# A minibinder interface on methylmalonyl-CoA epimerase

A phenylalanine projecting from a target strand met several side chains of the starting binder's third helix, in a site that mixed nonpolar surface with histidines and charged residues. The target was methylmalonyl-CoA epimerase from unclassified Rhodospirillaceae, and the binder was a helical miniprotein of 66 residues.

Target sequence: MPAKRLEHVALAVPDLQAAINFFSKTFGLAVSEMVVSPEQGVRMAYVDLGNAKLELMEPIGDASPIAKYVSQNPSGGIHHICIETDDAEKAIAGAGGAGLRVLGDGTAKPGHHGKKLFFLHPKDTLGALMEIEETDE

Starting binder sequence: MSEEEKLEEELEELYEILLKNGVSEELAREFVEIARELKDPEIGYMAYSAFVGKFGKEGAEEVFKN

Predicted starting complex, target first:
């Protein structure tokens, strides 16, 4: 399975501004501008570590898909990890050959950013929700 | 209450919350079964939110129909 590197770790957080201040002030890391994502029901920001990103997500309202998770985890938590591939179709075939279940219809689909991605079943991936995302780089 | 009875109550809550958010019964059952397999309702909420986040609500339904 063609896996390259960690692309991002997504963190669900109760307070995005506090998380931004934490990474910028405590670690001195560059943090992107806040962006509202209505499709995801969150506002978000990225911490660029050079070799990978942290995806910070705060729920917008009680209807947000992550609202229940954050209410149960008021300090925040890791939501999923994303591993980069240079060939999503080969990654799908490799996952199947390794006995890993691809969630959904078993295909890689473009997400909101246009890049093909798929998720693996977390029982097959050590209990972690794992995204495989195709990148050009 | 037994741990298995408590788990089933939490899975029913997950199912109901997904339906209230407009998720089809078919898709809600998929996420509940992921959560049941891990005995962890939290992974169900995470998987649901990850799919909606990457594909949108309509896209998440389409990904599971085939």
């Amino acid at each position: 399975m063609p896996a390259k590197r960690l692309e991002h770790v997504a963190l669900a957080v109760p307070d995005l501004q506090a998380a931004i201040n934490f990474f910028s002030k405590t670690f001195g890391l560059a943090v992107s501008e806040m962006v509202v994502s209505p499709e995801q029901g969150v506002r978000m920001a990225y911490v660029d570590l050079g070799n990978a990103k942290l995806e910070l997500m705060e729920p917008i309202g009680d209807a947000s898909p992550i609202a229940k998770y954050v209410s149960q985890n008021p300090s925040g938590g890791i939501h999923h990890i994303c591993i980069e591939t240079d060939d999503a179709e080969k990654a799908i075939a490799g996952a199947g050959g390794a006995g890993l279940r691809v969630l959904g219809d078993g295909t890689a689909k473009p997400g909101h950013h246009g890049k093909k991605l798929f998720f693996l079943h977390p029982k097959d991936t050590l209990g972690a929700l794992m995204e495989i995302e195709e990148t050009d780089e | 209450m037994s741990e298995e009875e408590k788990l089933e109550e939490e899975l029913e809550e997950l199912y109901e919350i997904l339906l209230k958010n407009g998720v089809s019964e078919e898709l809600a059952r998929e996420f509940v079964e992921i959560a049941r397999e891990l005995k962890d309702p939290e992974i169900g909420y995470m998987a649901y939110s990850a799919f909606v986040g990457k594909f949108g609500k309509e896209g998440a339904e389409e990904v599971f129909k085939n």

Binding was never measured; all structures and outcomes here were computed. Each trial altered the best binder so far, called the reference, and was compared with it.

## Helices 2 and 3

Trial 1 introduced Gly53Met in helix 3, where glycine only grazed target Gln40 and His112. The predicted outcome was a gain in binding, and this design became the reference. Met53 lay against target Met57 and formed a backbone hydrogen bond to Gln40. Its flexible, nonpolar side chain probably filled space that glycine had left empty.

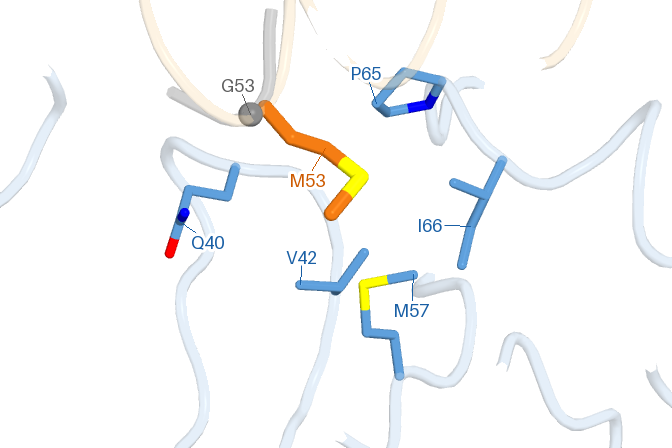
Gly53Met with target Gln40, Val42, Met57, Pro65 and Ile66; the old residue is gray, the new one orange and target residues blue. Only one of the repeated predictions is pictured each time, with dashes for its possible hydrogen bonds; the text follows the consensus of the predictions, so the two can differ.

Trial 2 made Leu38Arg in helix 2, where leucine rested against target Pro122 and Lys123. Predicted binding was impaired, and leucine stayed. Arginine kept both contacts and added a hydrogen bond to the backbone of target Gly127, which may not have repaid the cost of placing a charge against nonpolar surface.

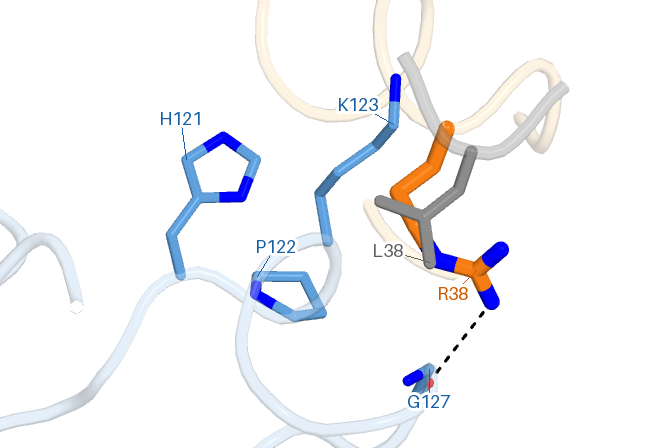
Leu38Arg with target His121, Pro122, Lys123 and Gly127.

Trial 3 tested Lys54Arg in helix 3. The lysine formed salt bridges with target Glu55 and Glu131, lay along Leu117 and Phe119, and shared a backbone hydrogen bond with His112. Following the substitution, the binder was predicted to bind about as strongly as before, and lysine was retained. Arginine preserved these contacts and added hydrogen bonds to target His8 and His80, suggesting that either long, positive side chain satisfied the acidic pocket.

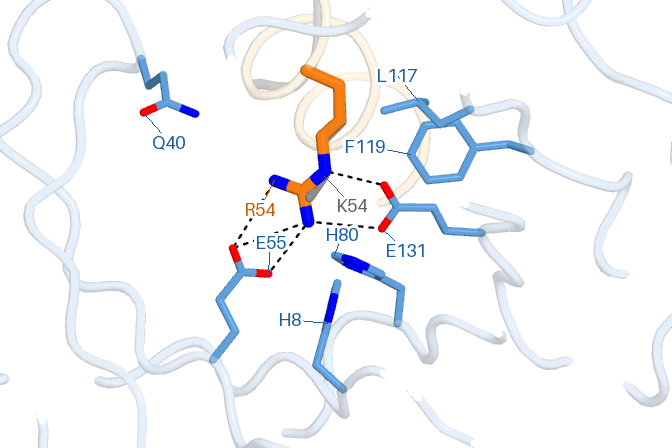
Lys54Arg with target His8, Glu55, His80, Leu117, Phe119 and Glu131.

In trial 4, Phe55Asn replaced a helix 3 ring that covered target Lys109, Pro110, Gly111 and Leu117. Relative to the reference, it was predicted to strongly disfavor complex formation and was discarded. The binder could no longer be placed reliably on the target. A small polar amide was probably a poor substitute for the broad nonpolar ring.

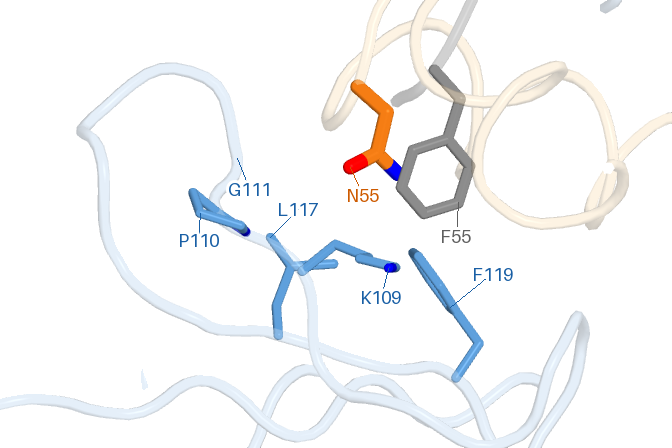
Phe55Asn with target Lys109, Pro110, Gly111, Leu117 and Phe119.

Trial 5 combined Leu38Pro with Phe51Tyr. The leucine had touched target Pro122 and Lys123, and the helix 3 phenylalanine had touched Leu103 and Phe119. This binder was expected to stick far worse than the reference and was dropped. Tyr51 kept the ring's contacts, but Pro38 hardly reached the target, and binder Ile34 and Glu37 lost contact with target Pro122 and His121, respectively. Proline may have distorted helix 2, although neither substitution was tested alone.

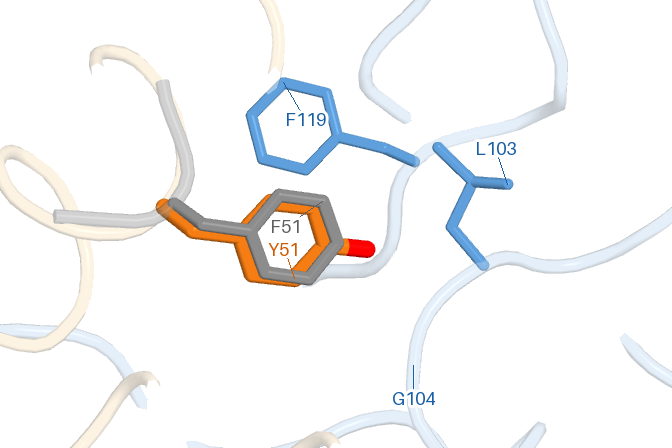
Phe51Tyr with target Leu103, Gly104 and Phe119.

## The binder's C-terminal end

Trial 6 made Phe64Leu in helix 4, where the ring lay against target Gly104. The computed outcome was a large loss of binding, so phenylalanine stayed. Leucine found no lasting contact, and other contacts shifted across the interface. Glycine leaves its backbone exposed, and a flat ring probably covered that surface better than a shorter, branched side chain.

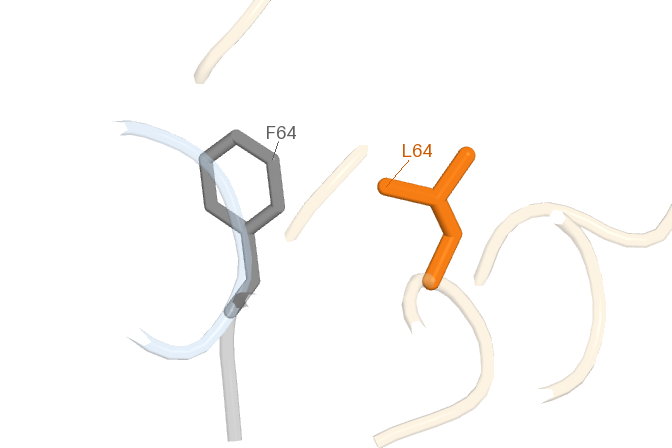
Phe64Leu, with the earlier binder laid onto the new pose and no target residue near enough to draw.

Trial 7 introduced Asn66Gly at the terminal residue, which touched and hydrogen-bonded to target Asp105. Essentially no net effect on binding was predicted, and asparagine was kept. Glycine bonded to Asp105 through its backbone, so the side chain appeared dispensable.

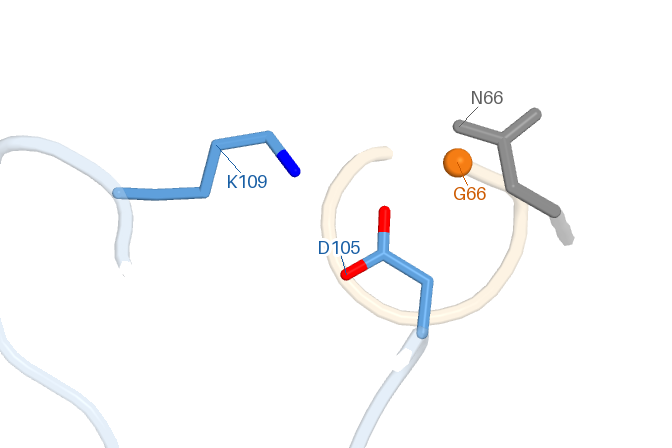
Asn66Gly with target Asp105 and Lys109.

## The target's strands and charged patches

Trial 8 paired Ala50Leu with Lys54Leu in helix 3. Both original residues touched target Phe119, and the lysine also bridged to Glu55 and Glu131. Afterwards the binder was predicted to bind much more weakly, and the pair was rejected. Leu50 additionally reached target His79, His80 and Leu129, while Leu54 stayed against Leu117 and Phe119 without the salt bridges. Unpaired target glutamates, crowding at position 50, or both could have been responsible.

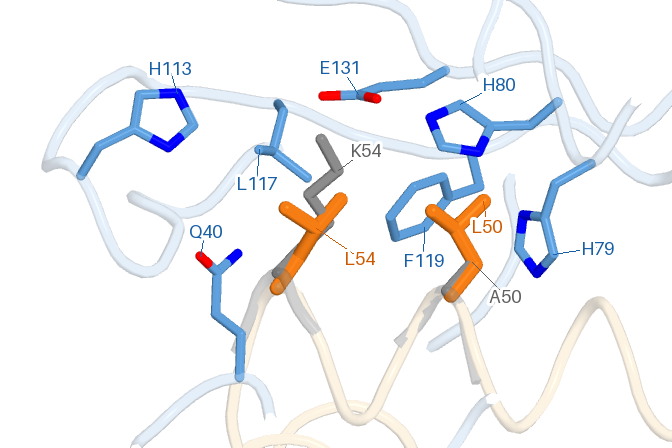
Ala50Leu and Lys54Leu with target His79, His80, Leu117, Phe119 and Glu131.

Trial 9 combined Glu37Arg and Phe64Tyr. The helix 2 glutamate formed a salt bridge with target Arg101 and a hydrogen bond to His121, while the phenylalanine covered Gly104. The pair was predicted to disfavor the complex heavily and was dropped. No dependable bound arrangement emerged. Repulsion from target Arg101 and Lys123 was plausible, but could not be separated from any effect of the tyrosine hydroxyl.

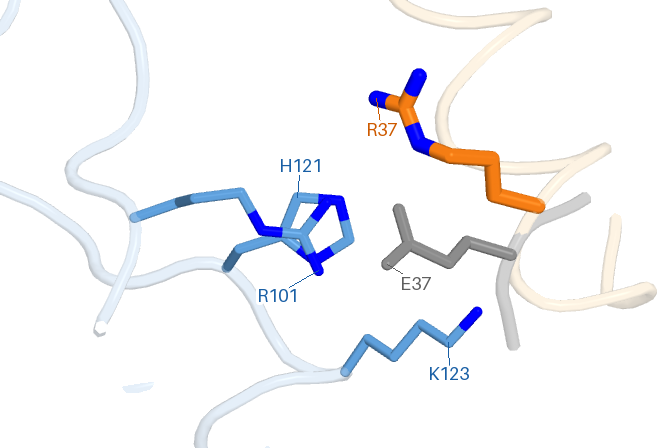
Glu37Arg with target Arg101, His121 and Lys123.

Trial 10 made Met46Ile in helix 3, where methionine touched target Tyr69 and His79 and formed a backbone hydrogen bond to the latter. The resulting binder was expected to stick better than the reference and replaced it. Isoleucine kept those interactions and reached target Leu129, while binder Phe55 gained contact with target Phe119. The branched side chain probably fitted this nonpolar recess more closely.

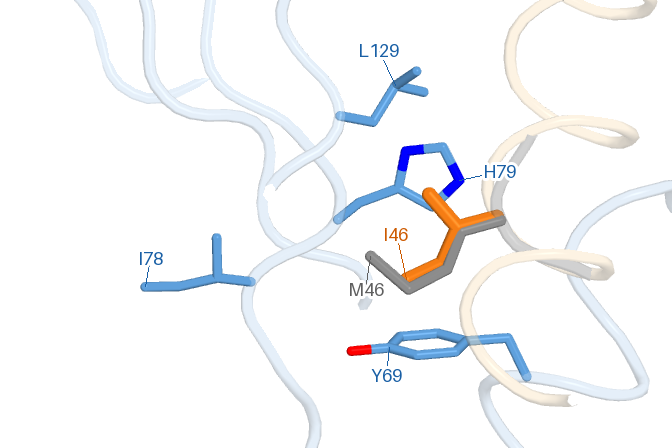
Met46Ile with target Tyr69, Ile78, His79 and Leu129.

## The patch around target Pro122

Trial 11 joined Leu38Asn to Ser49Ala. The leucine now touched target Pro122, Lys123 and Gly127; the helix 3 serine touched Pro65 and Ile66 and hydrogen-bonded to His79. The modelled outcome was a large loss of binding, and neither substitution was kept. Asn38 bonded to the backbone of target Lys123 but lost Gly127. Ala49 lacked the bond to target His79, and binder Glu37 lost its bond to His121. Both reduced nonpolar contact and the missing hydrogen bonds may have contributed.

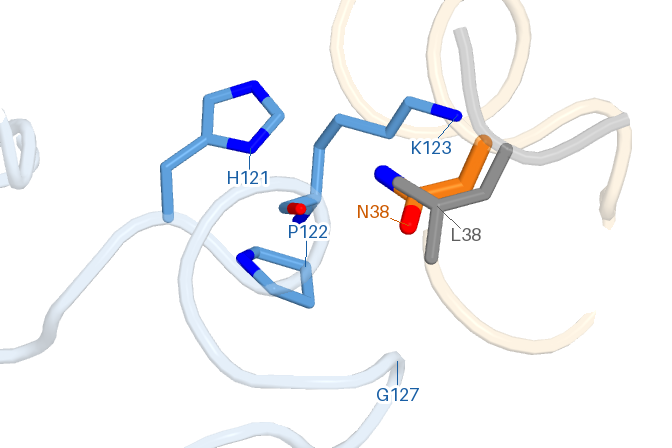
Leu38Asn with target His121, Pro122, Lys123 and Gly127.

Trial 12 changed helix 2 by Ile34Leu and Leu38His. The isoleucine touched target Leu103, His121 and Pro122, next to the leucine's contacts with Pro122, Lys123 and Gly127. Predicted binding was severely impaired, and the reference stood. Leu34 lost target Pro122 and His38 lost Gly127, suggesting a looser fit that could not be assigned to either alone.

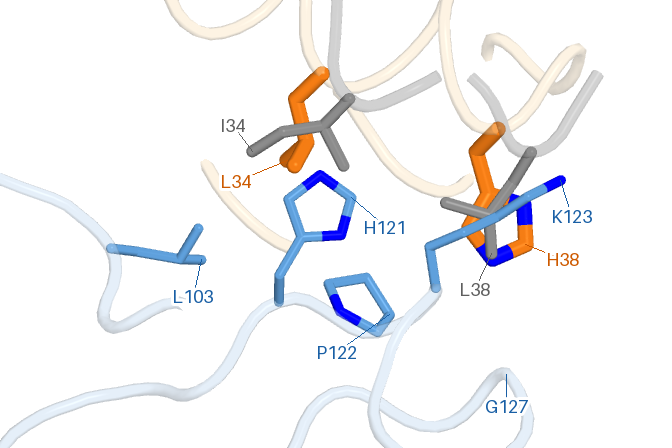
Ile34Leu and Leu38His with target Leu103, His121, Pro122, Lys123 and Gly127.

Trial 13 combined Leu38Met, on the same patch, with Val63Leu in helix 4. The valine touched target Lys109 and shared a backbone hydrogen bond with Asp105. Following these substitutions, the binder was predicted to bind more strongly, and both entered the reference. Each new residue kept its predecessor's contacts, and binder Met53 gained target Pro65. The contacts did not clearly explain the improvement or show which substitution mattered.

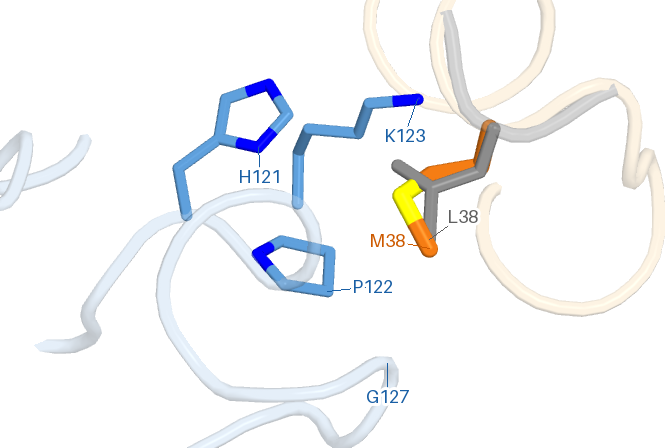
Leu38Met with target His121, Pro122, Lys123 and Gly127.

## Helix 3 and the flanks of the site

Trial 14 paired Val52Leu with Phe64Asn, at positions touching target Pro65 and Gly104, respectively. Relative to the reference, the pair was predicted to strongly disfavor complex formation and was discarded. Leu52 still met target Pro65, but binder Met53 no longer did, and Asn64 had no stable partner. Loss of the ring was a likely contributor, given trial 6, although Leu52 could also have played a part.

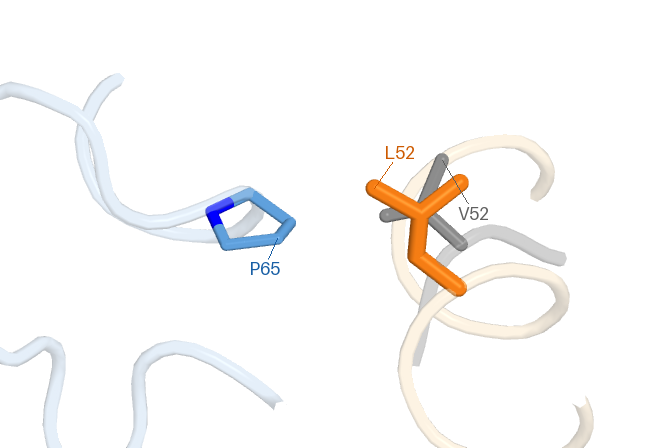
Val52Leu with target Pro65.

Trial 15 introduced Glu42Tyr early in helix 3, where glutamate lay against target Tyr69 and hydrogen-bonded to Asn73. This binder was expected to stick worse than the reference, so glutamate stayed. Tyrosine exchanged both interactions for contact with target Gln72, perhaps because its rigid ring could not follow the same path.

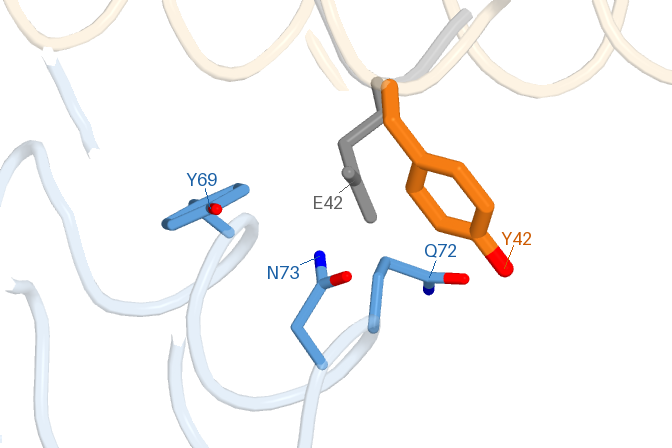
Glu42Tyr with target Tyr69, Gln72 and Asn73.

Trial 16 combined Ala50Tyr and Phe55Val. The alanine faced target Phe119, and the phenylalanine spanned Lys109 to Gly111, Leu117 and Phe119. The predicted outcome was a large loss of binding, and both were rejected. The binder's placement became uncertain. Tyrosine may have crowded the interface while valine left surface uncovered, in keeping with trials 8 and 4.

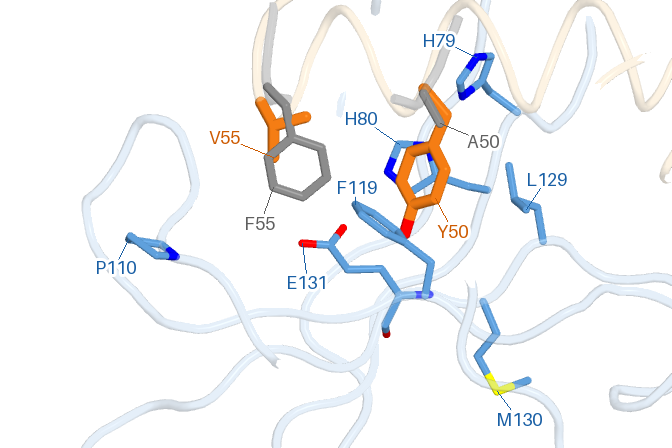
Ala50Tyr and Phe55Val with target His79, His80, Pro110, Phe119 and Leu129.

Trial 17 repeated Lys54Arg in the updated reference, where lysine bridged to target Glu131 and retained its contacts with His112, Leu117 and Phe119. No clear net change in predicted binding followed, and lysine remained. Arginine added a salt bridge to target Glu55 and hydrogen bonds to His8 and His80, while binder Met53 traded target Gln40 and Pro65 for Ile66. As in trial 3, extra polar contacts brought no evident advantage.

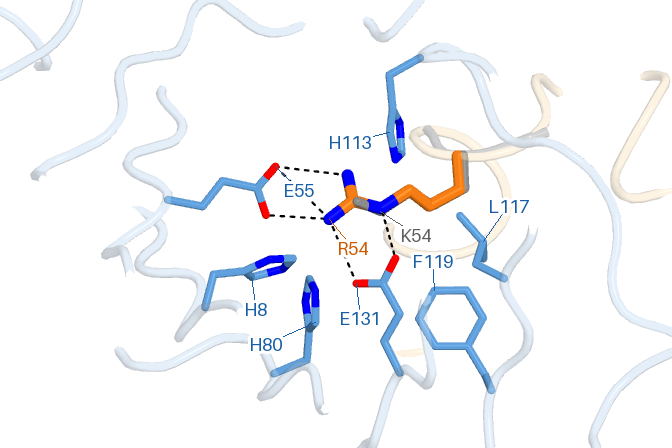
Lys54Arg with target His8, Glu55, His80, Leu117, Phe119 and Glu131.

## The whole interface

The best design came from trial 13 and carried Leu38Met, Met46Ile, Gly53Met and Val63Leu. It was predicted to bind far better than the starting design, with a confidently modelled interface.

Final binder sequence: MSEEEKLEEELEELYEILLKNGVSEELAREFVEIAREMKDPEIGYIAYSAFVMKFGKEGAEELFKN

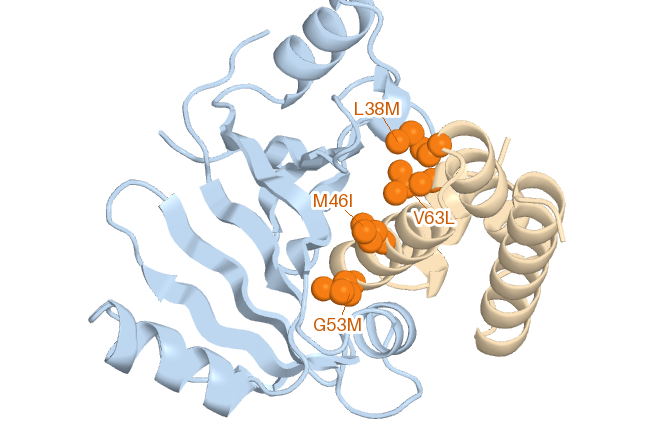
The final complex, with the target pale blue, the binder pale orange and side chains that differ from the start as orange spheres.

The predictions favored a binder whose third helix carried closely fitted nonpolar side chains: isoleucine at 46 against target Tyr69, His79 and Leu129, methionine at 53 against Met57, and phenylalanine at 55 over Pro110 and Leu117. On the flanks, they favored phenylalanine at binder position 64 against target Gly104, and leucine or methionine at 38 against Pro122. Among polar residues, lysine and arginine served about equally at binder position 54 beside target Glu131, and glutamate was preferred to tyrosine at 42. Keeping binder Ile34, Glu37, Ser49, a small residue at 50 and the positive charge at 54 was supported only by paired substitutions.

The predictions argued against removing the rings at binder positions 55 and 64 or placing arginine at 38. Less directly, they argued against proline or polar residues at 38 and charge reversal at 37. Added hydrogen bonds alone were no assurance of stronger predicted binding.